A cysteine in an exposed loop, paired with another three residues along, marks this site on the periplasmic mercury ion-binding protein from Pseudomonadota. Such pairs are how proteins of this family hold mercury. The binder is a 113-residue nanobody, numbered sequentially rather than by an antibody scheme. All structures and binding outcomes here are in silico predictions from a model of the interface, not measurements.

Target: MARLPIFLALAFLVSPHAASAAERTVTLTVDNMYCEACPYMVKKAIEHVSGVSKVTVSFKDKTAVVVFDDAKAGVKDLTSAATNAGFPSALKS

Starting nanobody: EVQLVESGGGVVQPGGSLRLSCVASRITVSLRMMAWYRQTPGNQRDWLATITSSGYIIYADSVKGRFTVSRDNAKNTVYLQMNSLRPEDTALYYCRDLPSGYWGQGTLVTVSS

Predicted complex (target, then binder):
């Protein structure tokens, strides 16, 4: 009878492991992008945060989409990096 | 209105160096995102570098390693140090206050033997 709970646990073990806790995607607002080079500057600033793997900046939408290892960095690290580079930034949610 | 005055341009041999200055009035450069551009005849102005209010600096790949931006907040001045100059660096050089979009009049740099 312990065999039935083990089978259920194995199935759900696969499901939880498919949702990696080490990788997270967030969207940030990014202000002060006045120029054609500004998206590049925002990208470079956020990429310097340890754990960031991908940054996609939209000049039109005034956003940055960031993929990162949430064991190495938090949202505040990302928004602070952009803000300290001169681009006030916050989590969009 | 924002006023920007570039200076320090001139004639220099290949491999030489120049330092350009951009003196601002009616803004405080340490509070502004400031940029350097250059223009050759018949072409659009090309972005070279930007310095943010926090002092973060980004360069275009074409000048990275040869050009350096700095500023002197007491003199309300942004600098462009140009090293290892090449004939293709010959252009009219402008600074720009990015929030206002205003340009200076430019300073001419000629690199020729």
């Amino acid at each position: 009878m312990a065999r039935l709970p083990i089978f259920l646990a194995l199935a759900f073990l696969v499901s939880p492991h498919a949702a990696s806790a080490a990788e997270r995607t967030v969207t940030l607002t990014v202000d002060n992008m006045y120029c054609e080079a500004c998206p590049y500057m925002v990208k470079k600033a956020i990429e310097h945060v340890s754990g960031v793997s991908k940054v996609t900046v939209s000049f039109k939408d005034k956003t940055a989409v960031v993929v990162f290892d949430d064991a190495k960095a938090g949202v505040k690290d990302l928004t602070s990096a952009a803000t300290n580079a001169g681009f006030p930034s916050a989590l969009k949610s | 209105e924002v006023q920007l005055v570039e200076s320090g341009g001139g004639v220099v041999q290949p491999g030489g160096s120049l330092r350009l200055s951009c003196v601002a009035s009616r803004i405080t450069v340490s509070l502004r995102m400031m940029a350097w551009y250059r223009q050759t005849p018949g072409n659009q102005r090309d972005w070279l570098a930007t310095i943010t209010s926090s002092g973060y600096i980004i360069y275009a790949d074409s000048v990275k390693g040869r050009f350096t931006v700095s500023r002197d907040n007491a003199k309300n001045t942004v600098y462009l140090q140009m090293n290892s100059l090449r004939p293709e660096d010959t252009a009219l050089y402008y600074c720009r206050d990015l929030p206002s979009g205003y340009w200076g009049q430019g300073t001419l740099v000629t690199v020729s033997s």

At the outset, the binder's CDR3 rests on the cysteine loop, with Leu98 against target Cys35 and Pro99 against target Tyr34. CDR2 covers the neighbouring helices: Thr50, Tyr56 and Ile58 share the target's Tyr40, Met41, Lys44, Ala45 and Ala85, while Thr52 and Ser54 hydrogen-bond to its backbone at Ala85 and Asn84, respectively. Binder Met33 in CDR1 meets target Phe87, and framework Trp47 meets target Ala37. Every mutation is made in the template, meaning the best design so far, and is judged against it.

The first step is Leu98→Phe, and by the model's reckoning this variant is a weaker binder than the template. Leucine lies against target Cys35, whereas with phenylalanine the model cannot place the nanobody reliably. A rigid aromatic ring may be more than the space beside the cysteine loop can take.

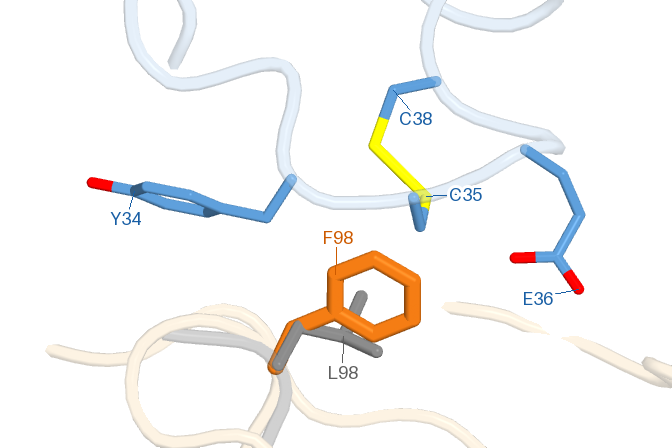
Leu98→Phe, laid onto the template's pose near target Tyr34, Cys35, Glu36 and Cys38, with the old side chain gray, the new one orange and target residues blue. Only one of the repeated predictions is pictured each time, with dashes for its possible hydrogen bonds; the text counts only contacts that most of the models share.

Thr50→Trp is a probable impairment on this target. The small threonine in CDR2 touches target Met41, and the tryptophan variant has no dependable docked position. Methionine often pairs well with aromatic rings, so the likelier difficulty is finding room for an indole in the middle of the interface.

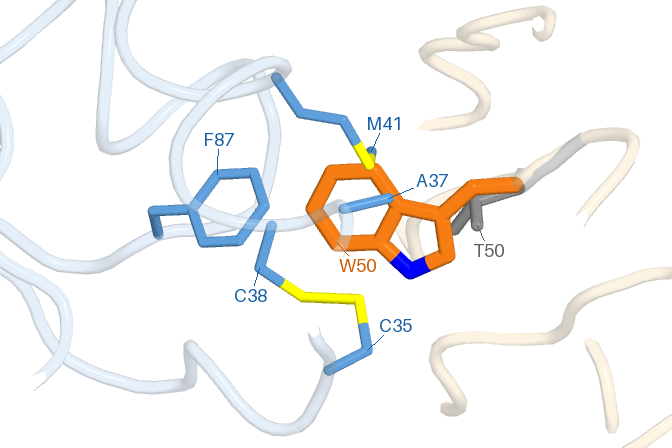
Thr50→Trp, overlaid on the template's pose among target Ala37, Cys38, Met41 and Phe87.

Thr52→Tyr, when compared with the template, produces looser predicted binding. Threonine both presses on target Ala85 and hydrogen-bonds to its backbone; with tyrosine, no convincing complex emerges. A position so close to the target's main chain plausibly needs a short side chain.

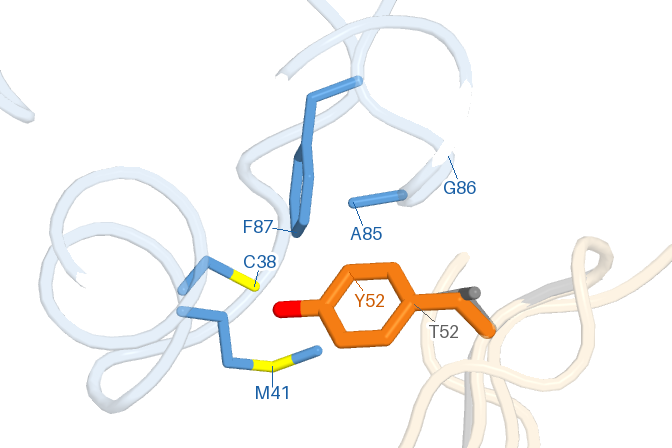
Thr52→Tyr, superimposed on the template's pose beside target Met41, Ala85, Gly86 and Phe87.

Ile58→Val + Leu98→Ile probably impairs binding. In the template, Ile58 lies across target Tyr40, Met41 and Lys44, and Leu98 meets target Cys35. Both mutations are conservative, one removing a carbon and the other moving a branch toward the backbone, yet the placement becomes uncertain. This step cannot separate their effects.

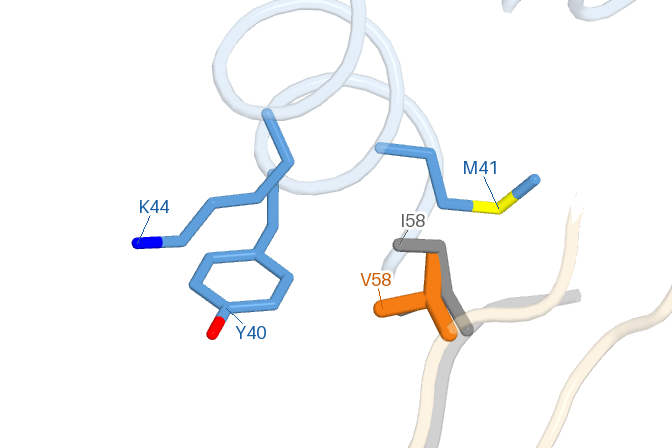
Ile58→Val, shown with target Tyr40, Met41 and Lys44.

With Thr52→Val, the model rates the variant about as good a binder as the template, which stays in place. Valine has threonine's shape with a methyl for the hydroxyl. It still touches target Ala85 but gives up the backbone hydrogen bond, and binder Tyr56 slips off target Ala45. Size and shape seem to matter more at position 52 than the hydrogen bond does.

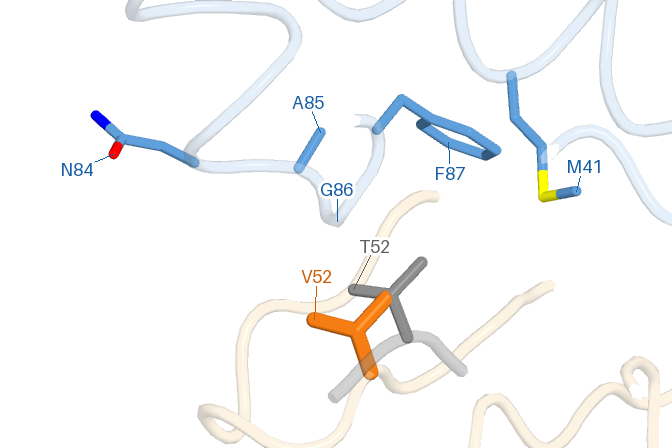
Thr52→Val, next to target Met41, Asn84, Ala85 and Phe87.

Ser54→Tyr is a probable wash and is not carried forward. Serine's hydrogen bond to the backbone of target Asn84 disappears, and the tyrosine rests against target Gly86 instead. Glycine leaves the main chain open to a flat ring, so the new contact may roughly repay the lost one.

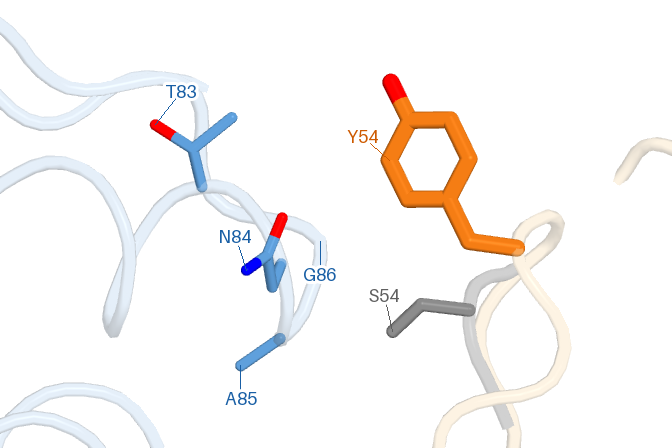
Ser54→Tyr, near target Thr83, Asn84, Ala85 and Gly86.

Ser54→Thr + Tyr56→Phe produces tighter predicted binding and becomes the template. Thr54 retains the hydrogen bond to the backbone of target Asn84 and now also nestles against that residue, as its extra methyl would allow. Phe56 covers target Ala45 and Ala85 just as tyrosine does, and two alanine side chains offer a hydroxyl nothing to bond with. Either mutation, or both, could supply the gain.

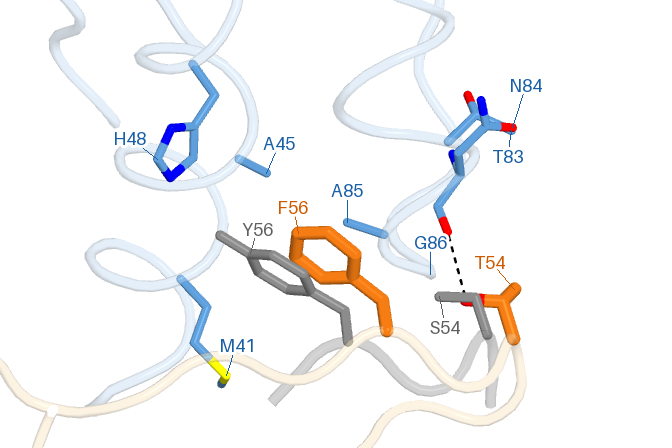
Ser54→Thr + Tyr56→Phe, with target Met41, Ala45, Asn84, Ala85 and Gly86.

Leu98→Pro probably weakens binding. Where leucine sits firmly on target Cys35, proline only grazes Tyr34 and Cys35. Binder Met33 picks up a contact with target Cys38, apparently without making up the difference. In this template the mutation also puts two prolines in a row, which may restrict how CDR3 settles onto the target loop.

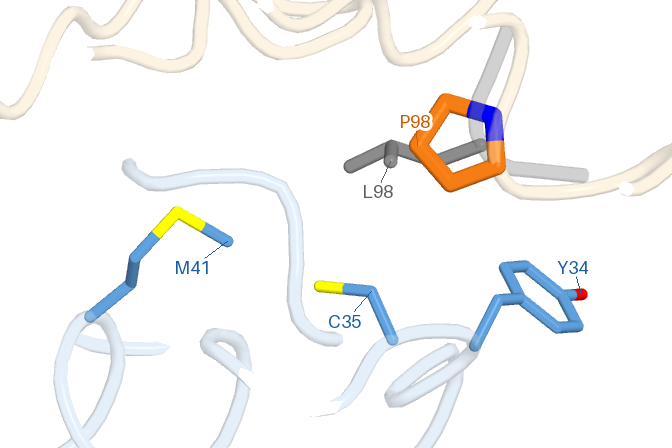
Leu98→Pro, facing target Tyr34, Cys35 and Met41.

Ile58→Val, now on its own, gives a stronger binder by the model's reckoning, and the template takes it up. Ile58 in the preceding template holds only target Met41, while valine reaches both Tyr40 and Met41. A shorter side chain may let CDR2 sit closer to the helix. The result casts suspicion on Leu98→Ile in the earlier pair, although the background has since changed.

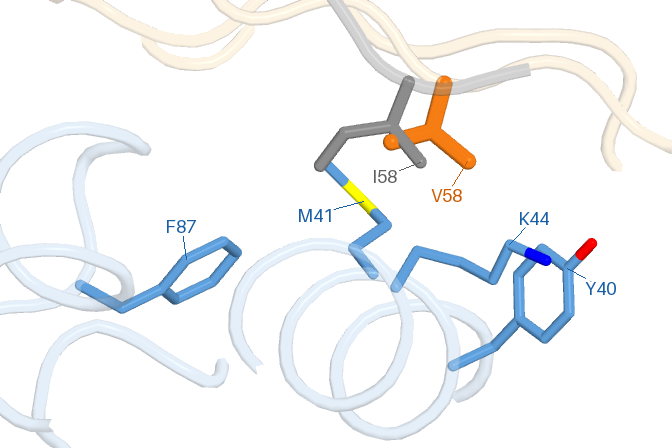
Ile58→Val, shown with target Tyr40, Met41, Lys44 and Phe87.

Ser100→Arg in CDR3 is a probable impairment. Neither the serine nor the arginine makes a lasting contact with the target, so the contacts do not explain the loss. An indirect effect on the loop's shape is possible.

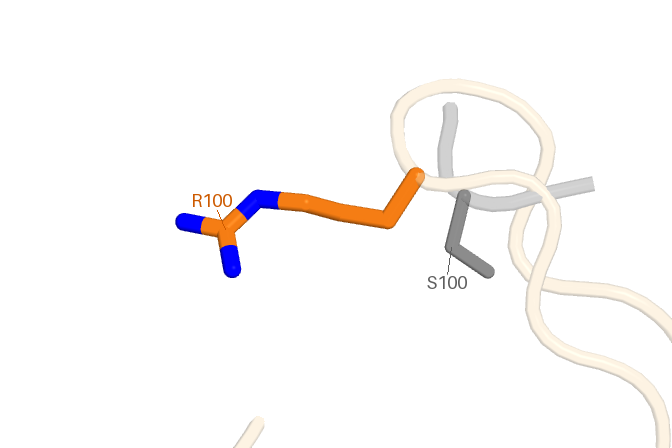
Ser100→Arg, with no target residue close enough to be drawn.

Thr54→Asp produces much looser predicted binding than the template. Thr54 here leans on target Asn84 and hydrogen-bonds to the backbone of Asn84 and Gly86; the aspartate variant finds no well-defined pose. This is the end of a target helix, where backbone carbonyls point outward. A hydroxyl can donate a hydrogen bond to them, but a carboxylate cannot and is probably repelled. Since tyrosine is tolerated earlier, charge is a better explanation than size.

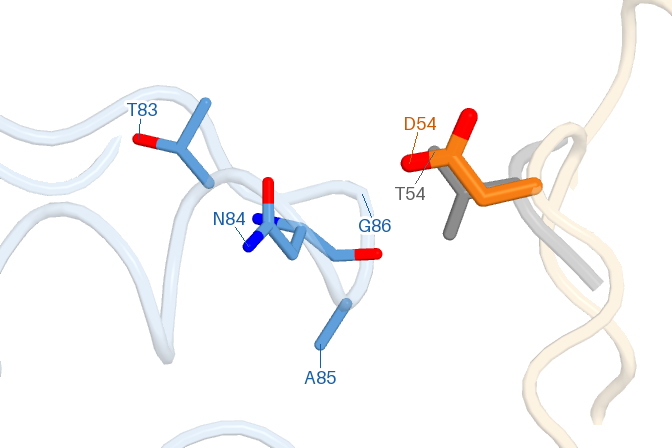
Thr54→Asp, laid onto the template's pose by target Thr83, Asn84, Ala85 and Gly86.

Phe56→Val + Leu98→Met probably impairs binding severely. The template has Phe56 over target Ala45 and Ala85, and Leu98 against target Tyr34 and Cys35, but the variant cannot be docked with any certainty. Valine may be too short to span the alanines, and methionine is more flexible than leucine. Their shares of the loss are unknown.

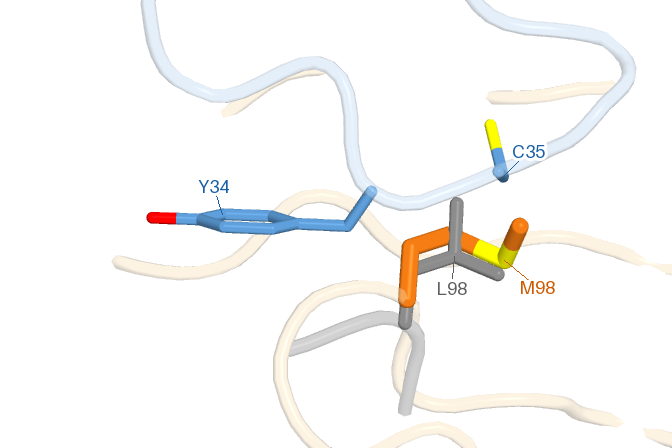
Leu98→Met, beside target Tyr34 and Cys35.

By the model's reckoning, the Thr52→Glu + Phe56→His variant is a far weaker binder than the template. Both original residues touch target Ala85, with Thr52 also bonding to its backbone and Phe56 extending to Ala45. After the mutations, no reliable pose remains. A long acidic side chain and a polar ring both seem ill suited to this mostly nonpolar patch, though neither is tested alone.

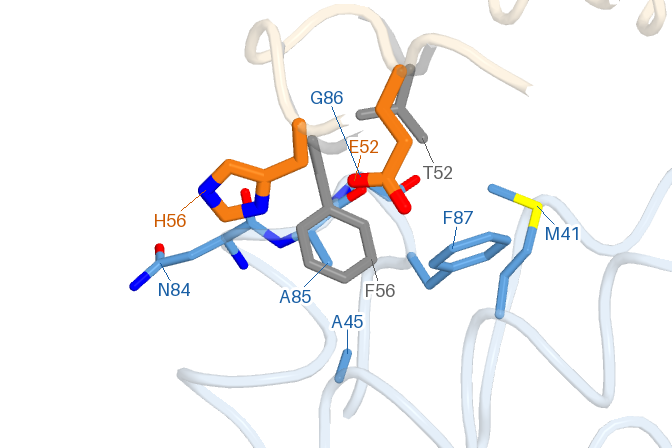
Thr52→Glu + Phe56→His, overlaid on the template's pose near target Met41, Ala45, Ala85 and Phe87.

Leu98→Ile by itself is a probable impairment. Isoleucine meets target Tyr34 and Cys35 as leucine does, but binder Pro99 loses Tyr34 and binder Thr54 loses its hydrogen bond to the backbone of target Gly86. Branching next to the main chain may nudge CDR3 and tilt the nanobody. This fits the earlier predicted loss for Ile58→Val + Leu98→Ile.

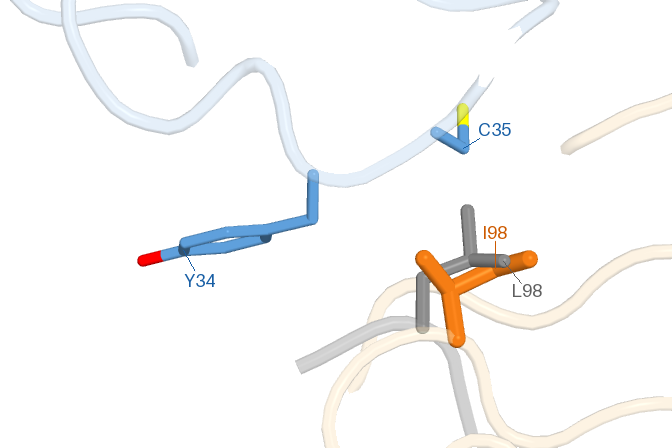
Leu98→Ile, against target Tyr34 and Cys35.

Leu98→Pro + Pro99→Arg produces much tighter predicted binding, and the pair enters the template. Pro98 now sits properly against target Tyr34 and Cys35, and Arg99 takes over the contact with Tyr34, whose ring suits arginine's long chain and flat charged tip. Elsewhere, binder Met33 gains target Cys38, and binder Thr52 and Phe56 both gain target Met41, though Thr54 lets go of the Gly86 backbone. Leu98→Pro alone is unfavorable in an earlier template, so shifting the proline one place, rather than adding a second, may be what lets the whole face settle. Arg99 is not tested separately.

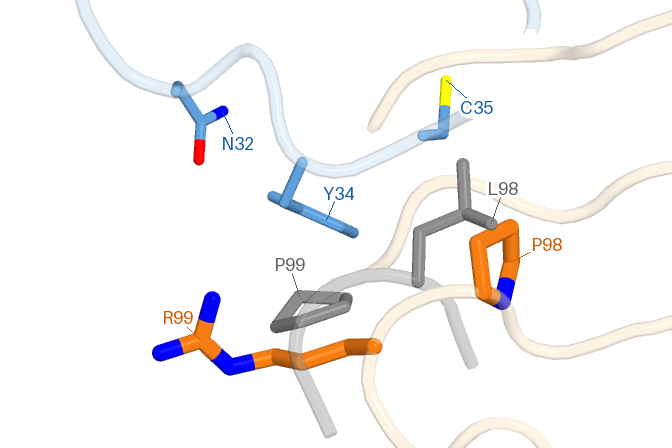
Leu98→Pro + Pro99→Arg, with target Asn32, Tyr34 and Cys35.

Thr54→Gln + Val58→Ile probably impairs binding by a wide margin. In the template, Thr54 touches target Asn84 and Ala85 and hydrogen-bonds to the backbone of both, while Val58 spans target Tyr40, Met41 and Lys44. The model has no firm placement for the variant. Glutamine may be too long to reproduce threonine's close bonds, and isoleucine reverses an earlier favorable mutation, so both could contribute.

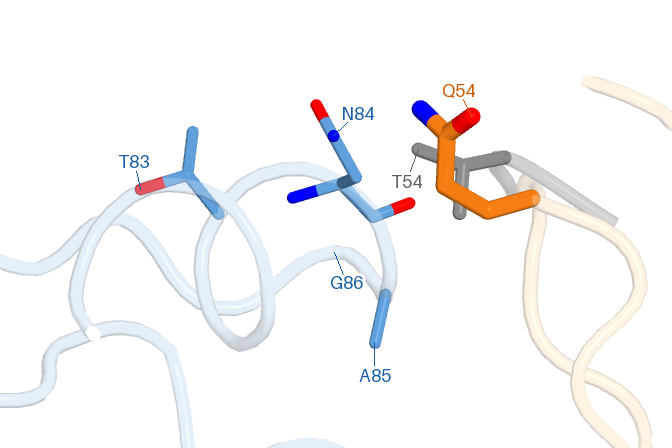
Thr54→Gln, near target Thr83, Asn84, Ala85 and Gly86.

With Phe56→Trp + Val58→Tyr, the model expects a far weaker binder than the template. Trp56 keeps target Ala45 and Ala85 and adds packing and a backbone hydrogen bond at Asn84, but leaves Met41. Tyr58 holds only Met41, losing Tyr40 and Lys44. Binder Tyr37 gains packing on target Glu36 and Thr54 regains its bond to the Gly86 backbone, yet binder Met33, Thr52 and Thr54 lose packing on target Tyr34, Met41 and Ala85, respectively. Together, the two larger rings appear to lever the nanobody off its close fit, which the new hydrogen bonds do not offset.

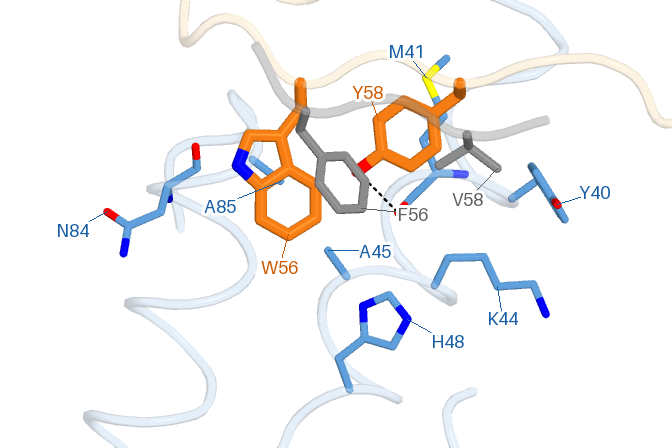
Phe56→Trp + Val58→Tyr, among target Tyr40, Met41, Lys44, Ala45, Asn84 and Ala85.

The best design overall carries Ser54→Thr + Tyr56→Phe + Ile58→Val + Leu98→Pro + Pro99→Arg. It is predicted to bind far better than the starting nanobody, and its interface is modelled with confidence.

Final nanobody: EVQLVESGGGVVQPGGSLRLSCVASRITVSLRMMAWYRQTPGNQRDWLATITSTGFIVYADSVKGRFTVSRDNAKNTVYLQMNSLRPEDTALYYCRDPRSGYWGQGTLVTVSS

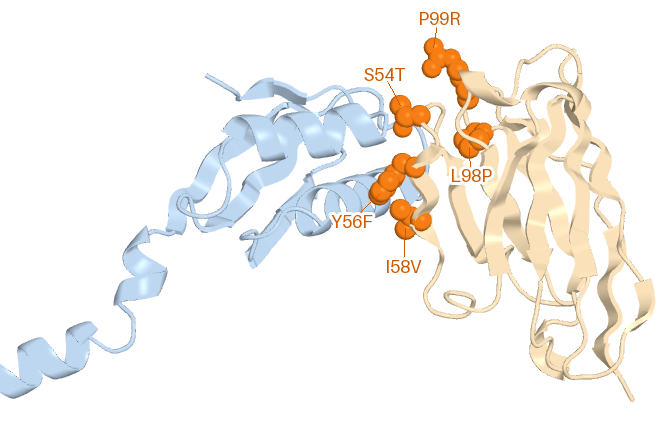
The whole final complex, with the target pale blue, the binder pale orange and the side chains that differ from the start as orange spheres.

For this target, the predictions favor a close, largely nonpolar fit around Met41, which binder Thr50, Thr52, Phe56 and Val58 all touch. Positions 50 and 52 do well with small side chains, and valine serves about as well as threonine at 52. The best design has a phenyl ring at 56 across the target's two alanines and a compact valine at 58 against its Tyr40 and Lys44. At 54, the favored residue is a short, neutral hydrogen-bond donor for the backbone of target Asn84 and Ala85.

At the cysteine loop, the predictions favor Pro98 and Arg99 as a pair against target Tyr34 and Cys35. Binder Met33 bridges those residues, Cys38 and Phe87, while framework Trp47 covers target Ala37 and Tyr40, and framework Tyr37 hydrogen-bonds to target Glu36. Those three binder positions are never varied, so their preferences remain open.

The predictions argue against tryptophan at 50, tyrosine at 52, negative charge at 54, larger rings at 56 and 58 together, and arginine at 100. With Pro99 still in place, they also disfavor phenylalanine, isoleucine or proline at 98. Across the site, they favor side chains that let CDR2 and CDR3 settle together over those that simply add bulk.